# Side-chain swaps in a nanobody against an ACT domain-containing protein

The target was an ACT domain-containing protein from Candidatus Micrarchaeota.

Target sequence: MKELLVLAKDRIGLLADLSYALGQENVNIESISADTMGDKAVIHLVVSDEKKGKEILERRGFIVLSSDAMVVKVIDRPGELAKVARTLSDAKVNIKNVQLVTKERNIALYLFRVDNVKKASSLLKGYM

Starting nanobody, numbered sequentially rather than by an antibody scheme: EVQLVESGGGLVQAGGSLRLSCVASGINGSLDSMAWYRQPPGNERDWVATILFGLTNYADSVKGRFTVSRDNAKNTLYLQMNSLEPEDTATYYCWDPGEQIWGQGTLVTVSS

The two are predicted to dock like this:
Amino acid sequence: MKELLVLAKDRIGLLADLSYALGQENVNIESISADTMGDKAVIHLVVSDEKKGKEILERRGFIVLSSDAMVVKVIDRPGELAKVARTLSDAKVNIKNVQLVTKERNIALYLFRVDNVKKASSLLKGYM
Amino acid sequence: EVQLVESGGGLVQAGGSLRLSCVASGINGSLDSMAWYRQPPGNERDWVATILFGLTNYADSVKGRFTVSRDNAKNTLYLQMNSLEPEDTATYYCWDPGEQIWGQGTLVTVSS
Repeated sequence: MKELLVLAKDRIGLLADLSYALGQENVNIESISADTMGDKAVIHLVVSDEKKGKEILERRGFIVLSSDAMVVKVIDRPGELAKVARTLSDAKVNIKNVQLVTKERNIALYLFRVDNVKKASSLLKGYM
Repeated sequence: EVQLVESGGGLVQAGGSLRLSCVASGINGSLDSMAWYRQPPGNERDWVATILFGLTNYADSVKGRFTVSRDNAKNTLYLQMNSLEPEDTATYYCWDPGEQIWGQGTLVTVSS
């Protein structure tokens, strides 16, 4: 898979700078979507060269999340994170790490690192 | 207005350690999204490390030797540099990608 998951602080010109960086070294963006929450942006990219794209973005100071990472949006109330964790554990997906990235109104954005991202992503489609 | 001031540079022998500081003045909380760069003599500015919302990432050349941390109470970003090599000789800059502001830089010289 040629997908890159990028976490950044949202700002004017963010997507333009990211696109310019990749284009300067001939990495084509085949698809791009960005989701923002507060001052944070999660950028999903499909690029012509995943390894090169990652290196370019990291040299420009972007955070490219590891291939075992996924972003999960959870309603910010008691028990909602536990429901996500139980869904994964019931399906035998091991959670290596969970980190709160931000909260905005009634939604919390978490970064999960798991041992099976494809399975976790399938199980958690409604949370992404 | 936001200002970034680096300090802690100096002359150190190979194998030694230094701790760089970057003090941010102005609006508090901008330390969530910061980076360190370095410019070796006669060369372009190279990325060293990024800290973003508690996540850190490092250039391959410094992984395992350098550590970024922050102290929000002091509005200070740190770069702990261990096992220094002559190739680490450079002017080190902190960078705020949100404000698009560089610090003035602090010189690190590593002698063999």

All structures and outcomes here were computed, with effects judged at the predicted interface rather than measured.

## 1. N57W

N57W was predicted to weaken binding greatly. In the binder's CDR2, Asn57 had hydrogen-bonded to the target's Glu58, whereas the tryptophan candidate found no reliable placement. The large ring may have been a poor substitute for a compact polar group. The starting design remained the parent sequence, the best so far and the basis for the next swap.

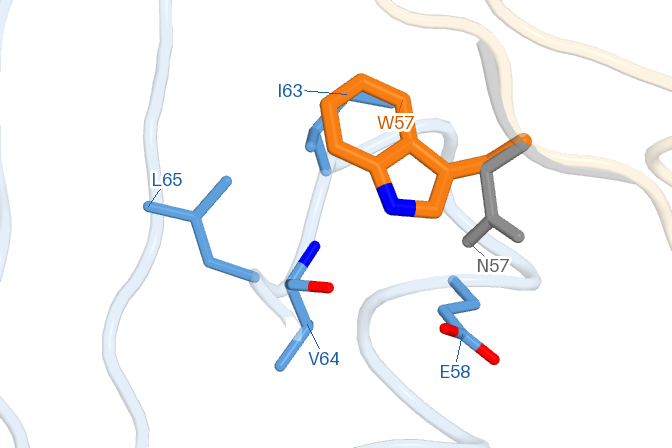
N57W laid onto the parent's pose near target Glu58, Ile63 and Leu65, with the old side chain gray, the new one orange and target residues blue. Throughout, dashed lines are the polar contacts of just the one model drawn; the text counts only contacts that most of the models share.

## 2. P97T

For the binder carrying P97T, predicted association was strongly favored over the parent sequence. This CDR3 position kept its backbone hydrogen bond to target Arg11. Elsewhere, binder Leu55 gained contact with target Val101 and binder Gln100 with Arg11, while framework Trp47 left target Gly61. Removing proline's ring perhaps let the binder settle differently. The swap was carried forward.

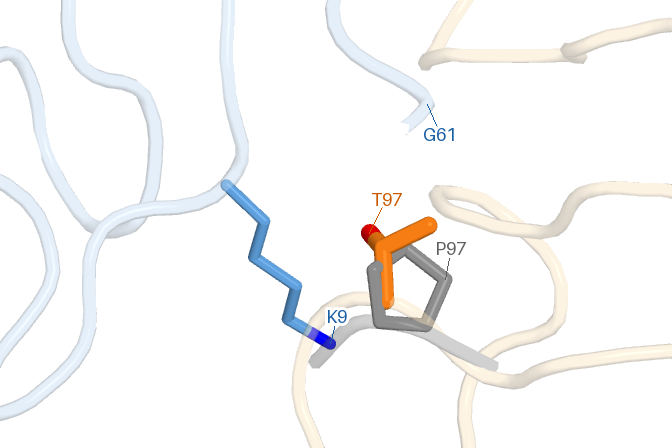
P97T with target Lys9 and Gly61.

## 3. F53P

The swap modeled here was F53P, and it appeared to impair binding severely. Phe53 in CDR2 had rested against the target's Ala8, Lys9 and Lys40, but the proline candidate could not be docked convincingly. Proline offers no aromatic face and restricts the backbone, and either could have mattered.

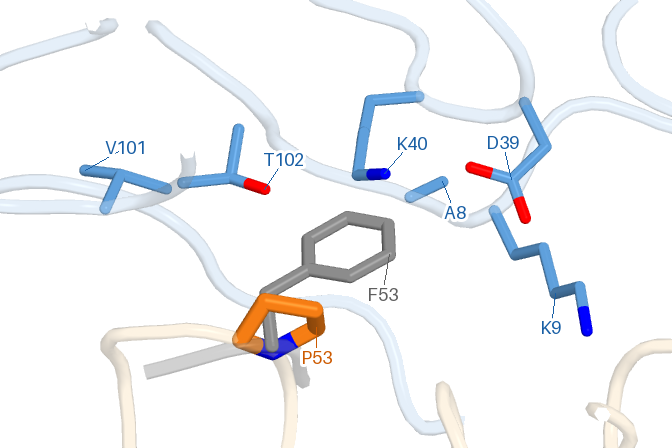
F53P laid onto the parent's pose near target Ala8, Lys9 and Lys40.

## 4. L52K

The predicted grip of the L52K candidate loosened sharply. Leu52 in CDR2 had nestled among the target's Leu7, Ala8, Lys9 and Ile63, and with lysine no dependable complex emerged. A charge was probably costly on this largely nonpolar patch.

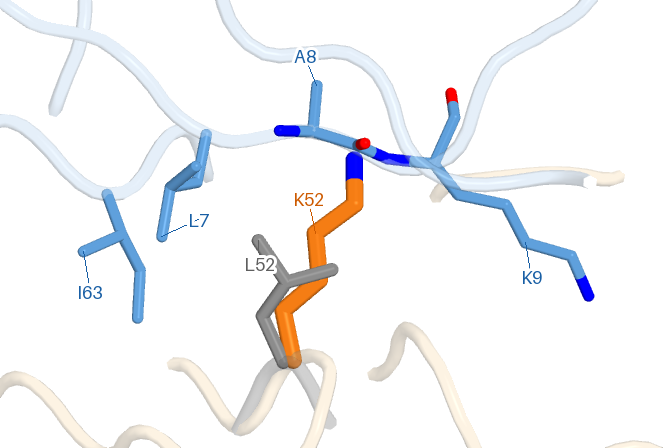
L52K laid onto the parent's pose near target Leu7, Ala8, Lys9 and Ile63.

## 5. Q100G

Engineered into the parent sequence, Q100G loosened predicted binding. Gln100 in CDR3 had lain against target Arg11, whereas glycine made no lasting contact, although binder Phe53 picked up target Leu7. The lost contact need not have been the cause, since glycine can also make a loop more flexible. The swap was dropped.

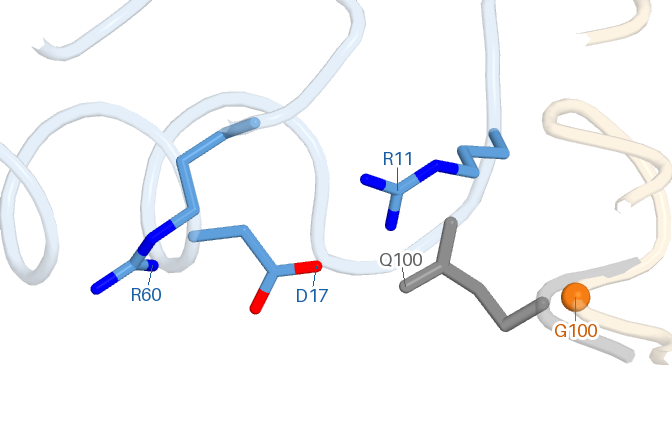
Q100G with target Arg11, Asp17 and Arg60.

## 6. F53K

F53K yielded a much looser binder in the prediction. The CDR2 ring's contacts with target Ala8, Lys9 and Lys40 gave way to an uncertain placement. As with proline, the aromatic surface was gone, and here a positive charge probably also sat badly beside the target's lysines.

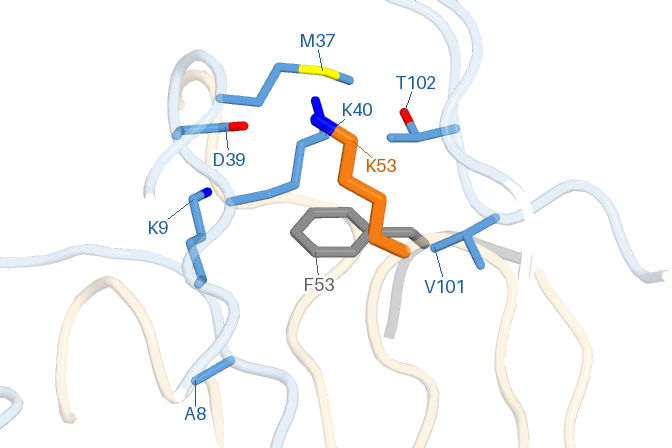
F53K laid onto the parent's pose near target Ala8, Lys9, Asp39 and Lys40.

## 7. F53W

F53W strengthened predicted binding. Tryptophan kept the target's Ala8 and Lys40 and reached Val101 and Thr102, while Lys9 now met binder Asp32 instead. The larger ring appeared to bridge separate stretches of the target, supplying the broad face that proline and lysine lacked. This candidate became the parent sequence.

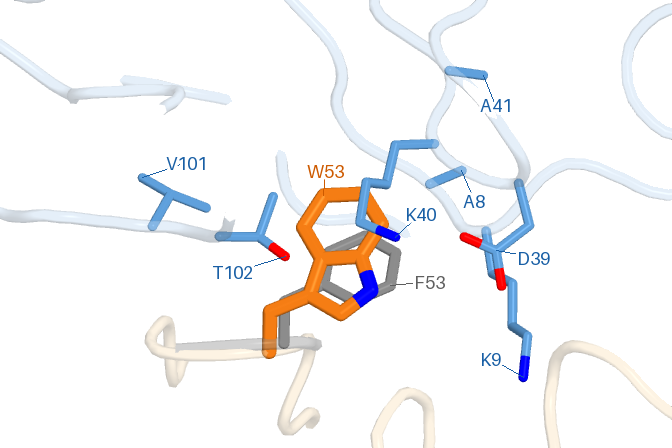
F53W with target Ala8, Lys40, Val101 and Thr102.

## 8. G54N

With G54N, computed association was favored over the parent sequence. Gly54 in CDR2 had used its backbone to hydrogen-bond with target Gln99 and the backbone of Val101. Asparagine kept those bonds, added side-chain bonds to the backbone of Leu100 and Val101, and leaned against Val101, though binder Asp32 lost target Lys9. An amide can both donate and accept hydrogen bonds, which likely suited this exposed strand. The swap was kept.

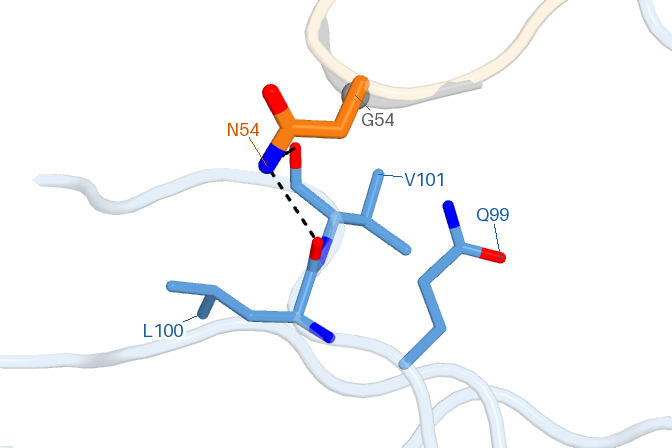
G54N with target Gln99, Leu100 and Val101.

## 9. G98I

When G98I was modeled, it appeared to leave binding essentially unaffected. Gly98 in CDR3 had only grazed target Lys9 and Arg11, and isoleucine pressed against both. Binder Ser33 and Gln100 lost their respective contacts with those residues, while new ones formed, including a hydrogen bond from Gln100 to target Asp17. Gains and losses may have cancelled, and the parent sequence stayed.

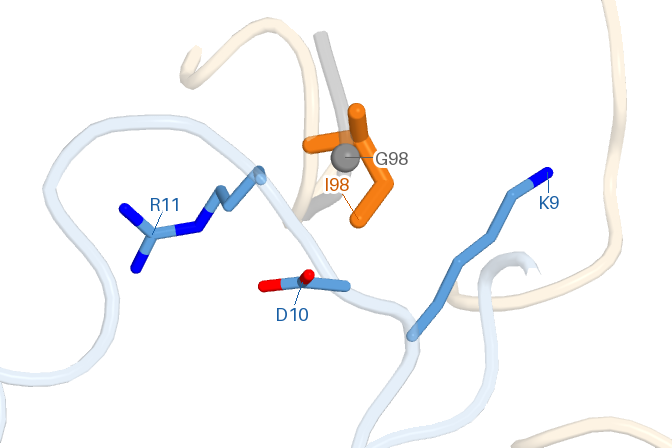
G98I with target Lys9, Asp10 and Arg11.

## 10. L52D

The modeled grip of the L52D candidate loosened greatly. Aspartate gave up leucine's contacts with target Leu7, Ala8 and Ile63 for a salt bridge to Lys40, which binder Asp32 also engaged. Nearby, binder Trp53 lost target Ala8, and Asn54 lost its bonds to target Gln99 and Leu100. Both charges had now fared badly here, suggesting that nonpolar packing mattered more than ion pairing.

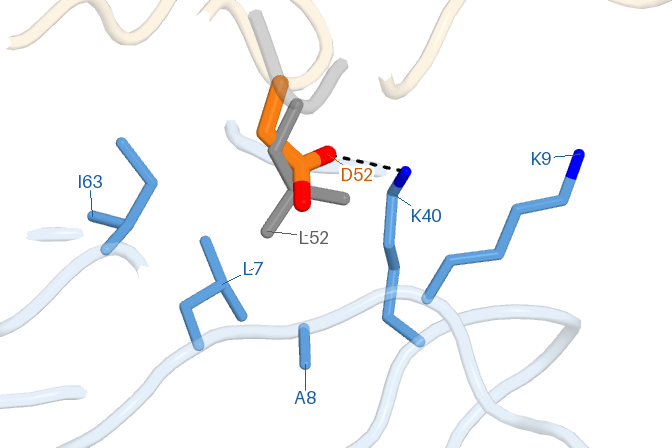
L52D with target Leu7, Ala8, Lys40 and Ile63.

## 11. T50I

Introduced into the parent sequence, T50I loosened computed binding. Thr50 in CDR2 had touched target Gly61 and Ile63 and hydrogen-bonded to the Gly61 backbone. Isoleucine retained the packing but had no hydroxyl for that bond, a loss that new contact between binder Tyr37 and target Arg59 apparently did not repay. The swap was set aside.

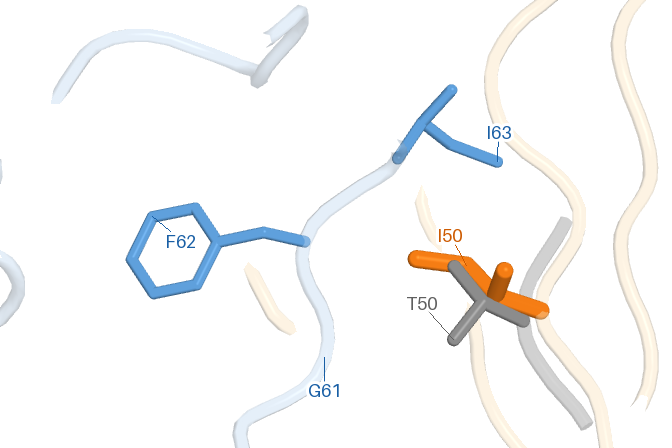
T50I with target Gly61, Phe62 and Ile63.

## 12. W95Y

W95Y yielded a binder predicted to be about equivalent to the parent sequence. Trp95 in CDR3 had merely brushed target Arg60, and tyrosine made no persistent contact, while binder Gln100 gained a hydrogen bond to target Arg11. The position seemed peripheral, and tryptophan was retained.

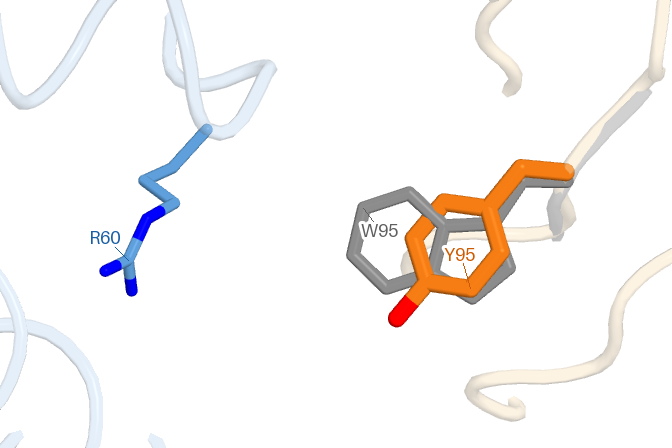
W95Y with target Arg60.

## 13. T50Y

T50Y weakened predicted binding. Tyrosine still touched target Ile63 but lost both the packing and the hydrogen bond at Gly61. Framework contacts shifted: binder Tyr37 and Trp47 let go of target Arg59, which formed a salt bridge with binder Glu44. A hydroxyl on so long a side chain probably could not stand in for threonine's, and the swap was dropped.

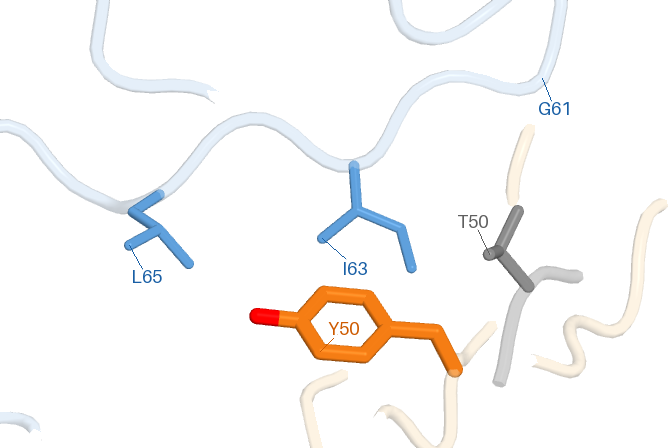
T50Y with target Gly61, Ile63 and Leu65.

## 14. S30Q

For the binder carrying S30Q, expected association was on par with the parent sequence. Ser30 in CDR1 had made only glancing contact with target Lys9, and glutamine held none steadily, although binder Asp32 now met that lysine. The longer polar side chain seemed to find no partner and was not adopted.

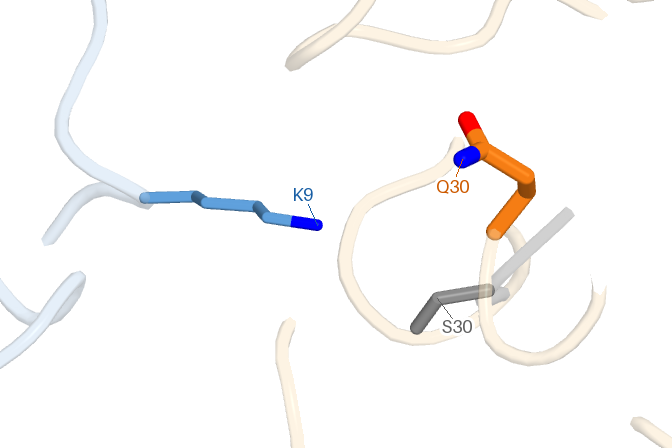
S30Q with target Lys9.

## 15. Q100L

The next model carried Q100L, which appeared to leave binding much as it was. Leucine lay against target Arg11 just as glutamine had, suggesting that the amide was dispensable at this CDR3 position. The parent sequence was unchanged.

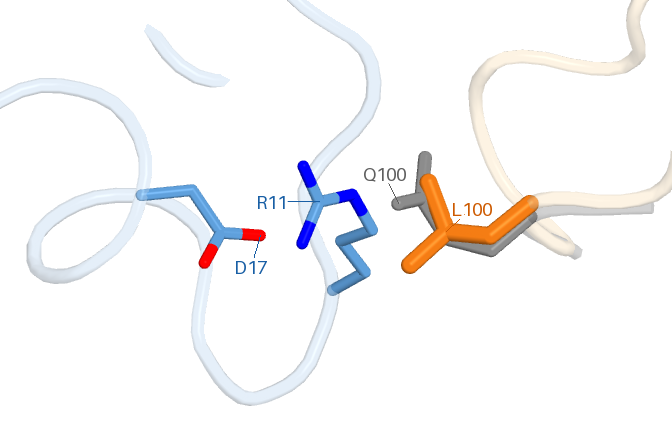
Q100L with target Arg11 and Asp17.

## 16. T50K

The predicted grip of the T50K candidate loosened markedly. Lysine still touched target Gly61 and Ile63, but hydrogen-bonded to the backbone of Glu58 and Phe62 instead of Gly61. Binder Asn57 lost its bond to Glu58, and Trp53 lost target Ala8. Like isoleucine and tyrosine, lysine was larger than threonine and lacked the Gly61 bond, and its charge may have added to the cost.

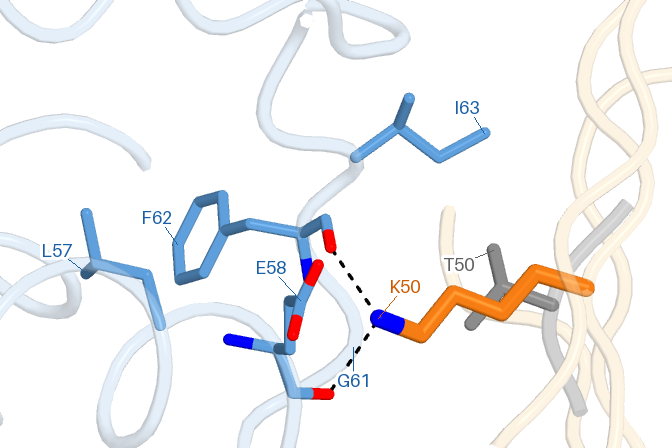
T50K with target Glu58, Gly61, Phe62 and Ile63.

## 17. L55W

Built into the parent sequence, L55W loosened modeled binding. Leu55 in CDR2 had touched target Val101, and tryptophan spread further, across Leu7, Ile63, Gln99 and Leu111. However, binder Trp53 traded target Val101 and Thr102 for Leu7, and Asn54 lost its bond to target Gln99. The new ring apparently gained surface at its neighbors' expense, so leucine stayed.

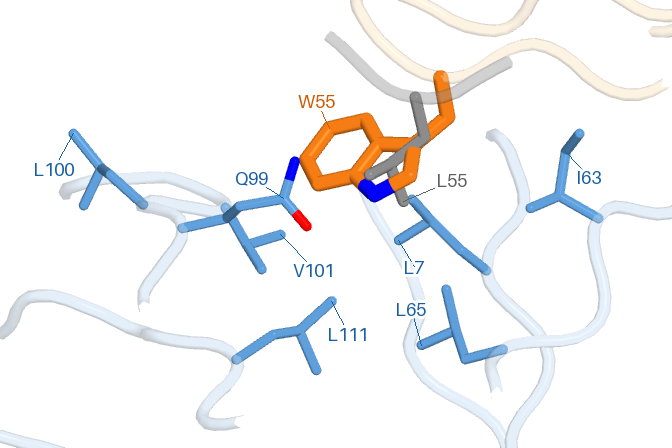
L55W with target Leu7, Ile63, Gln99, Val101 and Leu111.

## 18. S30M

S30M yielded a binder computed to be roughly equal to the parent sequence. Methionine did not sustain serine's faint contact with target Lys9, and binder Asp32 again met that residue. Neither a polar nor a nonpolar extension had helped this CDR1 position, and serine was retained.

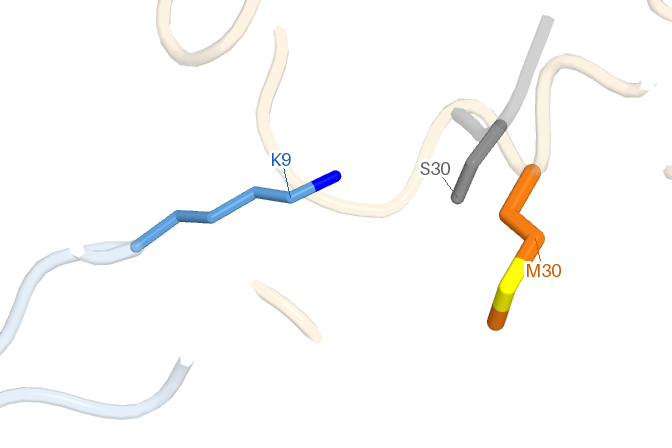
S30M with target Lys9.

## 19. Q100N

Q100N left predicted binding about unchanged, and was not carried forward. The shorter amide no longer held glutamine's contact with target Arg11. That contact therefore seemed optional, and the earlier penalty for glycine may have reflected loop flexibility, though the contacts did not settle this.

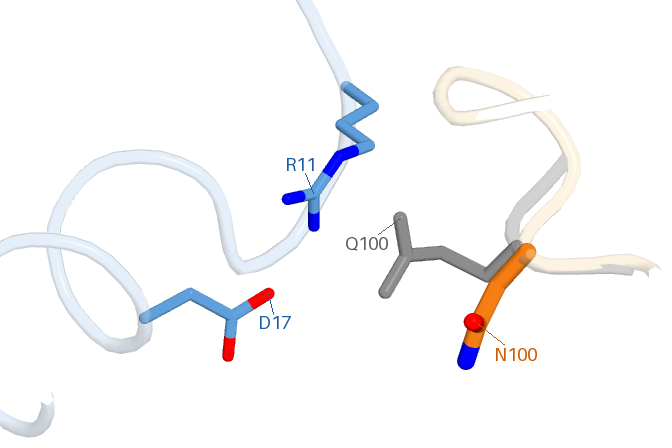
Q100N with target Arg11 and Asp17.

## The final design and what the target wants

The best design combined P97T, F53W and G54N. Its predicted binding was far better than that of the start, and its interface was modeled with confidence.

Final sequence: EVQLVESGGGLVQAGGSLRLSCVASGINGSLDSMAWYRQPPGNERDWVATILWNLTNYADSVKGRFTVSRDNAKNTLYLQMNSLEPEDTATYYCWDTGEQIWGQGTLVTVSS

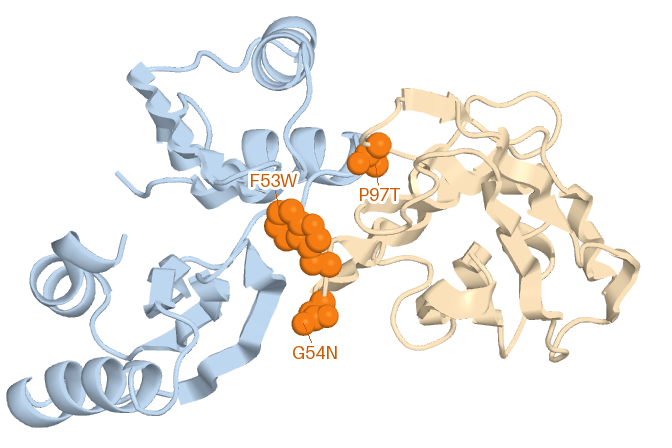
The whole final complex, with the target pale blue, the binder pale orange and side chains differing from the start as orange spheres.

The predictions favored an interface centered on the binder's CDR2. Position 50 did best as a small threonine bonded to the target's Gly61 backbone, and position 52 as a nonpolar leucine against Leu7, Ala8 and Ile63. Position 53 called for a large aromatic, with tryptophan spanning target Ala8, Lys9, Lys40, Val101 and Thr102. Asparagine at 54 suited the backbone of target Leu100 and Val101, leucine at 55 fitted beside it, and Asn57 supplied a compact partner for target Glu58.

In CDR3, threonine was favored over proline at 97, where the backbone bonded to target Arg11. Framework Tyr37 and Trp47 together covered the target's Glu58 to Gly61, but were never swapped. Binder positions 30, 95 and 98 tolerated the swaps tried without benefit, and 100 accepted leucine or asparagine.

The predictions argued against larger side chains at binder position 50, either charge at 52, proline or lysine at 53, tryptophan at 55 or 57, and glycine at 100. They did not reward added salt bridges or wider contact when the existing CDR2 packing and hydrogen bonds were lost in exchange.